The target is the CRISPR system Cms protein Csm2 from Enterococcus italicus.

Target sequence: MELAKTKTGEMIDLNFARKVVEENKRVKDNRGRQEIVLFNGLTTSKLRNLLELINHVYTKVYNSDDTTLSEDVRDELEYLKVKFAYESGREPAVRTFIEKTYVDKLVDVVLKKNTKKIFLDYCKYFEALVAYAKFYRMGD

Starting nanobody, numbered sequentially along the chain: QLQLVESGGGLVQAGGSMRLSCAASRNIKYDVMGWHRQAPGKQRELVAKIFDEVTEYADSVKGRFTISRDNTKNTVYLQMNSLKVEDTAVYYCAALPPRSLGFYWGQGTQVTVSS

Folding the sequences together gives this model.
Amino acid sequence: MELAKTKTGEMIDLNFARKVVEENKRVKDNRGRQEIVLFNGLTTSKLRNLLELINHVYTKVYNSDDTTLSEDVRDELEYLKVKFAYESGREPAVRTFIEKTYVDKLVDVVLKKNTKKIFLDYCKYFEALVAYAKFYRMGD
Amino acid sequence: QLQLVESGGGLVQAGGSMRLSCAASRNIKYDVMGWHRQAPGKQRELVAKIFDEVTEYADSVKGRFTISRDNTKNTVYLQMNSLKVEDTAVYYCAALPPRSLGFYWGQGTQVTVSS
């Protein structure tokens, strides 16, 4: 998986997905009960909303035999960037998540390279982010 | 659809060892996997969880239990050593896929530790 590099040259891959979630995890005491806070307050509901933005496009691409992205898929990816910007403006936790994980900027990489493979790699990266977030909250 | 089938439970003497297996009906590479247990009259509790190479354990089982997985067999394991009577419970395999908000559960396997 070779999506892109961070500003400091770190490869954005499945290992990076683990690290960025771990770096944005805190333990908070709530009336004697410890709870995990991710990305300064990213909730399960907000995480679900982000997943829903991607699932629609994922299904179209996964079921396609094409090695490049259709114009319809490309239009949906351009709109996905708009939705990420909107959610970032509304919700500080979503903004932190998007900024720390590069999920909005990686859409531009997918659009530039324009391959089914790169889009599916982006989806795997996003799935890893979600899995690590769920891992740290499992047990509650 | 994801189906989980636990096996390996039974009767064991205190101080003994036992290995539980959980076979999944599909690839679980991207799922958060865990073992939970429910003792008589108690609430179900997390015992161990694993994703990728990262594991975490309940304090009550640290150093005695080891969770592992074999992705080529779509199987998760719980190695239980130095068993105590208080480890007696029904053990459940759990999966949390990245695109699901809820757990998938197995039907459970009984572990009984006798003194």

All structures and binding outcomes here are computed predictions, with no affinity measurements behind them.

The first step is R99Q in the binder's CDR3, where the arginine forms a salt bridge with target E127, hydrogen-bonds to N55 and touches Y58. Predicted binding is essentially unchanged, so the starting design stays. Glutamine keeps the bond to target N55, meets L51 and bonds to R48 through its backbone, which may offset the lost charge pair.

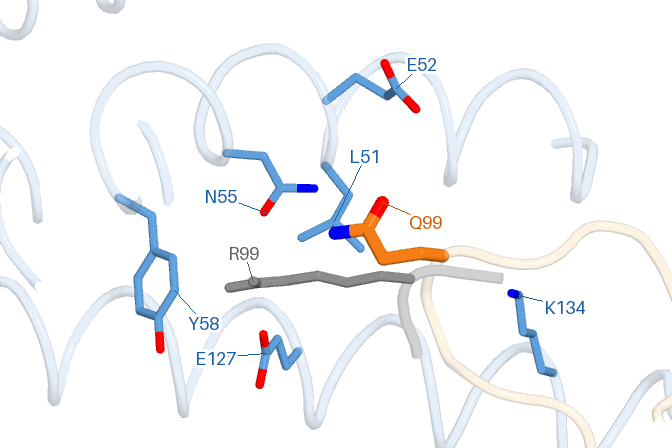
R99Q, with the old side chain gray, the new one orange and target residues including L51, N55 and E127 blue. Throughout, dashed lines are the polar contacts of just the one model drawn; the text follows the consensus of the predictions, so the two can differ.

Next come V32F, P97Q and R99M together. Binder V32, in CDR1, nestles against target A131, K134, F135 and M138; the P97 backbone bonds to target K134, and R99 holds target N55 and E127. The combination ranks worse. It cannot be placed reliably on the target, so contacts cannot explain the loss.

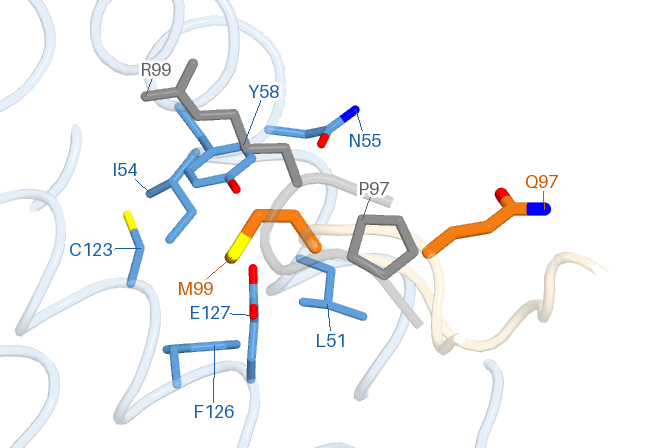
R99M and P97Q near target L51, N55 and E127, with the old binder overlaid on the new pose.

Step three combines Y30K, L101D and F103Y. Binder Y30 only grazes target L14, K124 and A131, while L101 lies against target R48 and F103 against target M138. Predicted binding is far stronger, and this becomes the best design so far. K30 now forms a salt bridge with target E127, D101 forms another with target R48, and Y103 keeps the methionine contact. Matching charges plausibly helps, but the gain belongs to the three mutations as a set.

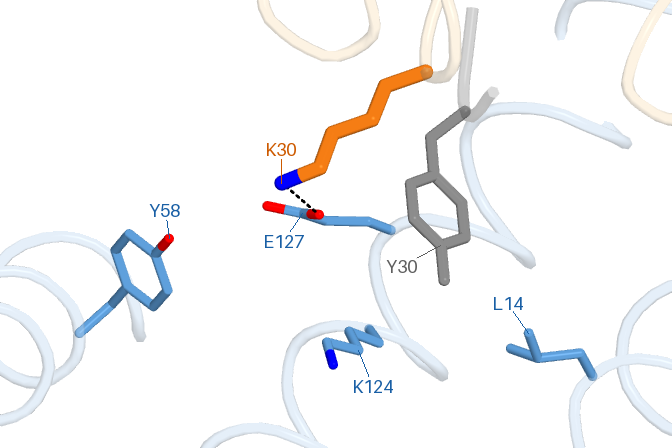
Y30K beside target L14, K124 and E127.

T55M changes a binder CDR2 residue that just brushes target F135. The design ranks about the same, and the mutation is dropped. Methionine engages the ring no better than threonine, suggesting a peripheral position.

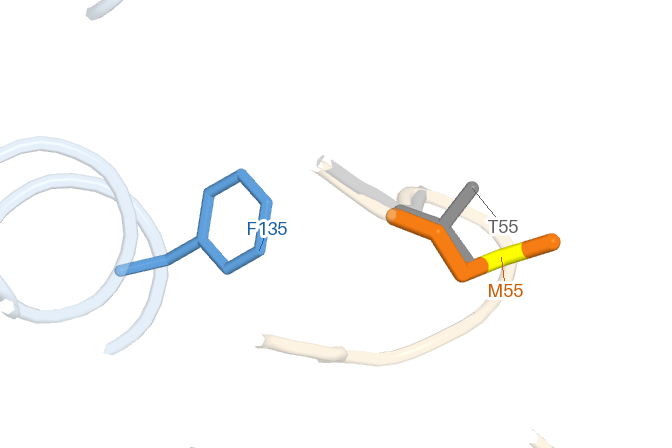
T55M near target F135.

Step five brings V32W, K49I and E56S. Binder V32 and E56 both touch target F135, and K49 lies along target F135 and M138 while bonding to their backbone and that of Y136. The calculation disfavors the set. The nanobody shifts, with W32 reaching target A128 and Y132 and S56 bonding to target E22 and Y136, while binder K30 loses its salt bridge. Isoleucine cannot replace the lysine's hydrogen bonds, a likely cost, though the bulky tryptophan could also drive the movement.

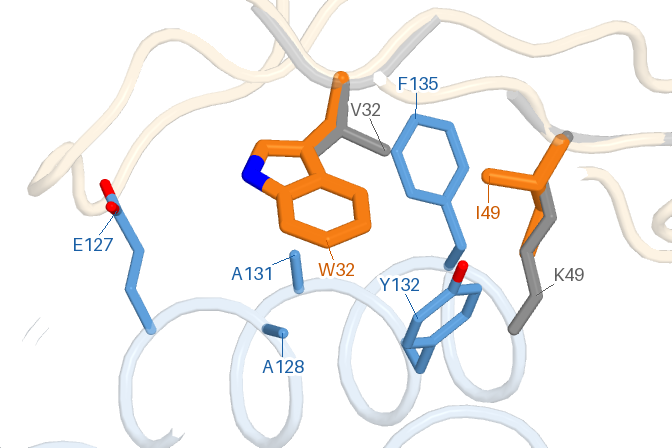
V32W and K49I near target A131, Y132 and F135, with the old binder overlaid on the new pose.

G34F adds a ring in the binder's CDR1, where glycine hardly reaches target M138. It is expected to reduce affinity. The ring does meet target M138 and G139, but binder V32 and L46 lose touch with that methionine, and K49 loses its bond to the target Y136 backbone. The added bulk seems to displace existing contacts.

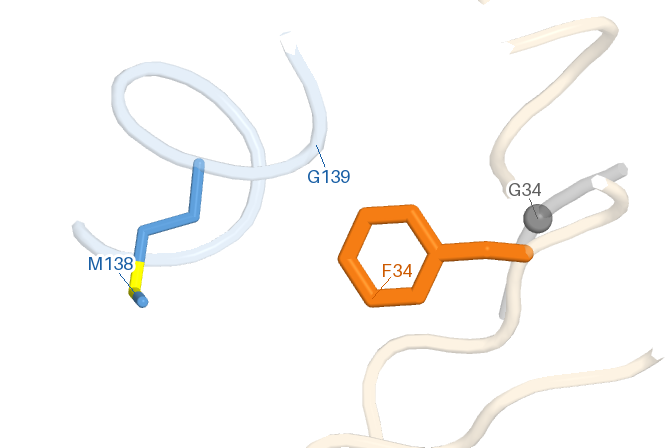
G34F beside target M138 and G139.

P98D replaces a binder CDR3 proline whose backbone bonds to target K134. The result is a predicted loss. That bond survives, but the links from binder K30, K49 and D52 to target E127, Y136 and Y132, respectively, disappear, and binder E56 ends up near the target's acidic E22 and D140. A carboxylate may sit poorly near the nonpolar target L51 and V130, unsettling the wider fit.

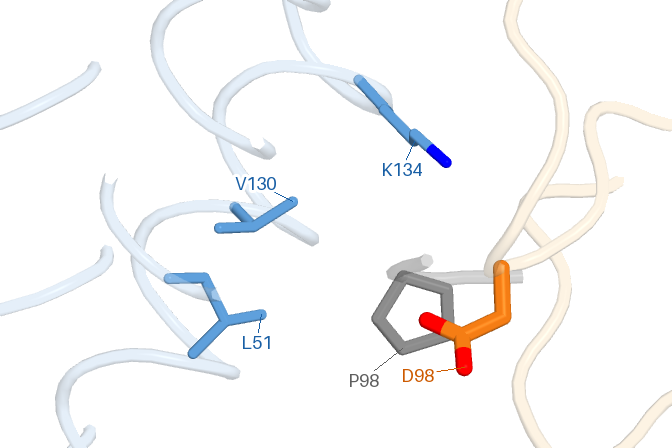
P98D with target L51, V130 and K134.

Step eight makes K30N, D52G and Y103F. Binder K30 pairs with target E127, D52 bonds to target Y132, and Y103 rests on target M138. Predicted binding is weaker. The salt bridge and the hydrogen bond are gone, while F103 still reaches the methionine. Either lost interaction, or the missing tyrosine hydroxyl, could be responsible.

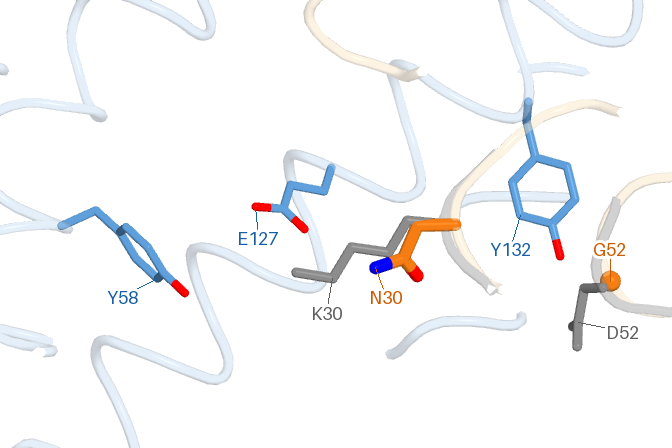
K30N and D52G with target Y58, E127 and Y132.

The following step again makes K30N and D52G, now with V54A, at a binder CDR2 valine touching target R18 and F135. This version ranks level with the best design so far and is not adopted. The same polar links vanish, and alanine keeps both of the valine's partners. Either those links are dispensable or the alanine compensates for them.

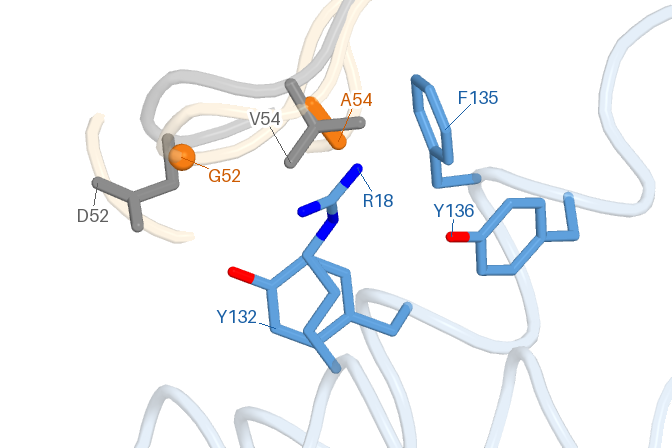
V54A and D52G with target R18, Y132 and F135.

V54A then comes alone, trimming the same valine beside target R18 and F135. The calculation is indifferent, and valine stays. Alanine again holds both contacts, so compensation in step nine looks unlikely. By inference, the K30 and D52 interactions matter little, and Y103F is the likeliest cause of the loss in step eight, although it is not tested singly.

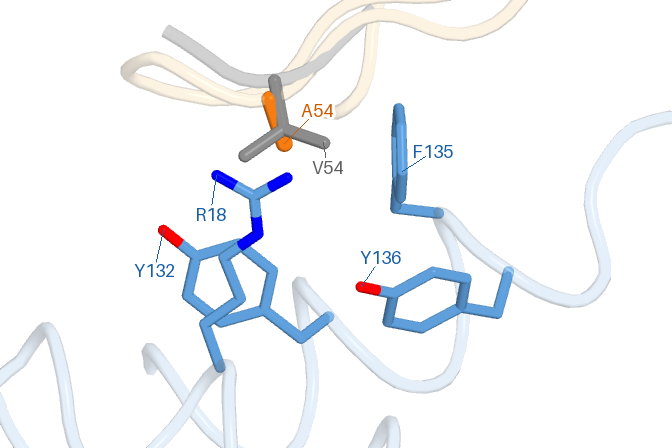
V54A near target R18, F135 and Y136.

Step eleven is M33V, R99E and D101Q. Binder M33 skims target M138, R99 engages target L51, N55 and E127, and D101 pairs with target R48. These mutations are expected to reduce affinity. V33 remains marginal, E99 largely lets go of the target, and Q101 trades the salt bridge for a hydrogen bond. Repulsion between E99 and the target's acidic E52 and E127 may contribute, as may the loss of charge at binder position 101.

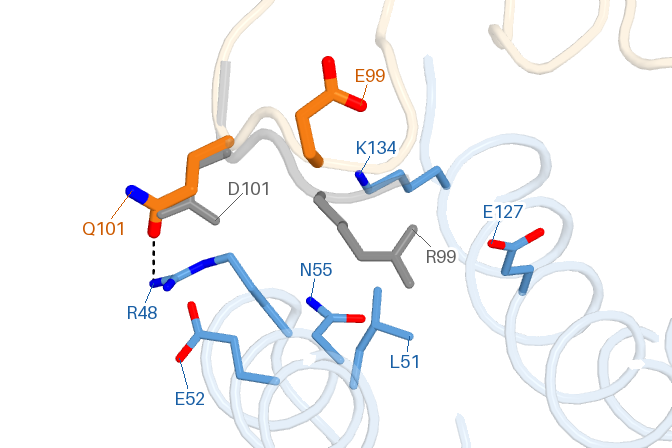
R99E and D101Q among target R48, E52, N55 and E127.

R99Y puts an aromatic ring in place of that same arginine, next to target L51, N55 and E127. There is a slight predicted gain, making this the best design so far. Tyrosine lies against target L51, E52 and N55 and hydrogen-bonds to N55 and E127. Elsewhere, binder Y103 gains a bond to the target G139 backbone, and D52 loses its bond to target Y132. Together with R99Q, this suggests that fit and hydrogen bonding count for more here than positive charge.

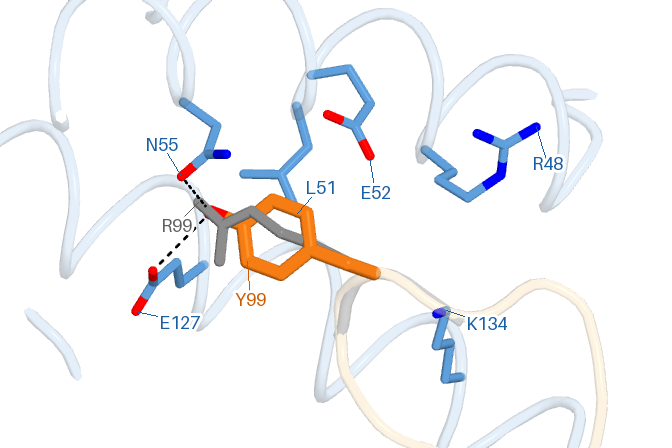
R99Y among target L51, E52, N55 and E127.

Step thirteen combines V54A, P98L and S100V. Binder V54 touches target R18 and F135, whereas P98 and S100 bond to target K134 through their backbones. The calculation favors the trio, and all three are carried forward. Both backbone bonds persist, L98 settles among target L51, E127, V130 and A131, and A54 keeps only target F135. Since V54A was neutral alone and V100 adds no contact, leucine filling a mostly nonpolar patch is the most plausible explanation, though an effect of valine on the loop cannot be excluded.

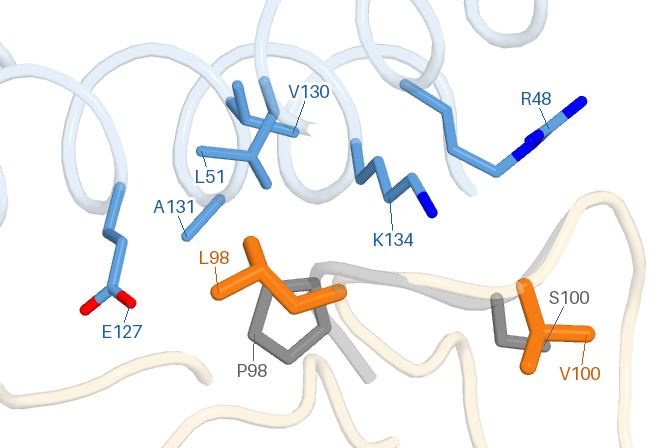
P98L and S100V with target L51, V130, A131 and K134.

Next are M33L, K49D and A54Q. Binder M33 is at the fringe of target M138, K49 bonds to the target backbone at F135, Y136 and M138, and A54 touches target F135. Predicted binding is far weaker, and no dependable model of the complex emerges. Aspartate cannot donate the lysine's hydrogen bonds, which makes K49D the chemical suspect, but there are no contacts to confirm it.

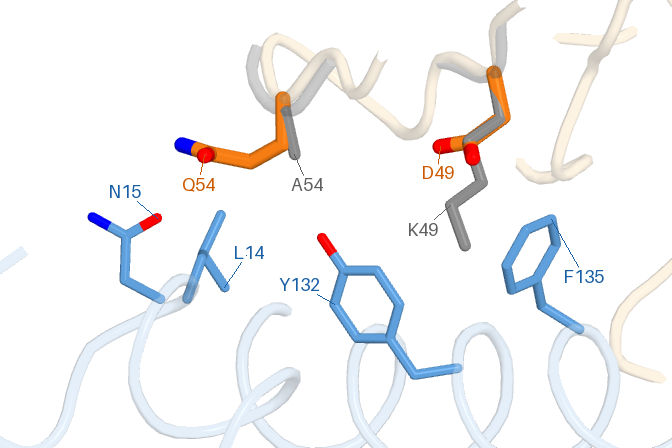
K49D and A54Q near target Y132 and F135, with the old binder overlaid on the new pose.

Step fifteen introduces G34W, D52W and Y103M. Binder G34 and D52 only graze target M138 and Y132, respectively, while Y103 rests on target M138 and bonds to the G139 backbone. The design ranks worse. W34 reaches target M138 and G139, and W52 spreads over target L14, A128 and Y132, but M103 makes no lasting contact, and binder V32, H36 and L46 lose contacts with target M138 or G139. Crowding at position 34, as with G34F, and removal of the tyrosine may both play a part.

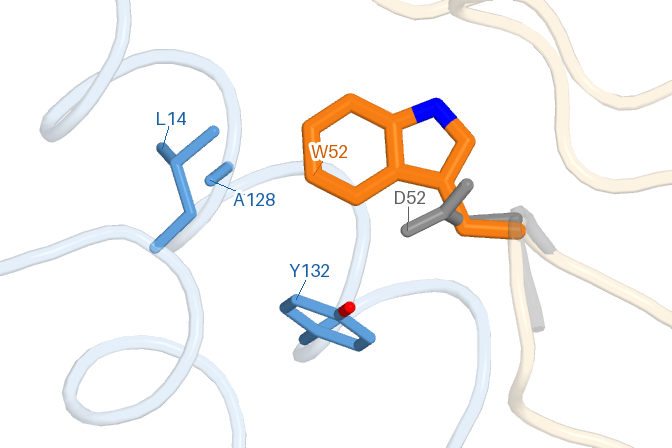
D52W with target L14, A128 and Y132.

The best design overall is the one from step thirteen, carrying Y30K, V54A, P98L, R99Y, S100V, L101D and F103Y. It ranks far better than the start, and its interface is predicted with confidence.

Final sequence: QLQLVESGGGLVQAGGSMRLSCAASRNIKKDVMGWHRQAPGKQRELVAKIFDEATEYADSVKGRFTISRDNTKNTVYLQMNSLKVEDTAVYYCAALPLYVDGYYWGQGTQVTVSS

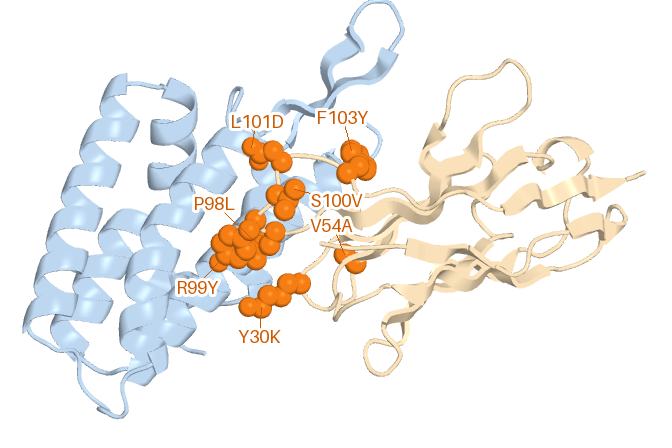
The final complex, with the target pale blue, the binder pale orange and side chains that differ from the start as orange spheres.

The predictions favor a binder that wraps the target's C-terminal stretch from A131 to G139. Binder V32, L46, F51 and L96 supply nonpolar surface, a lysine at 49 donates hydrogen bonds to the target backbone where the helix ends, and a tyrosine at 103 covers target M138 while bonding to G139. The CDR3 backbone at 97, 98 and 100 holds target K134. Around it, the favored designs have leucine at 98 for the patch at target L51 and V130, a hydrogen-bonding aromatic at 99 for target N55 and E127, and aspartate at 101 opposite target R48.

Binder K30 complements target E127 but appears dispensable, and binder positions 52, 54 and 55 tolerate some change. The calculation disfavors large rings at binder position 34 and an acid at 98. On the less direct evidence of combined mutations, it also argues against aromatics at 32, an acid at 99, and replacing K49 or Y103.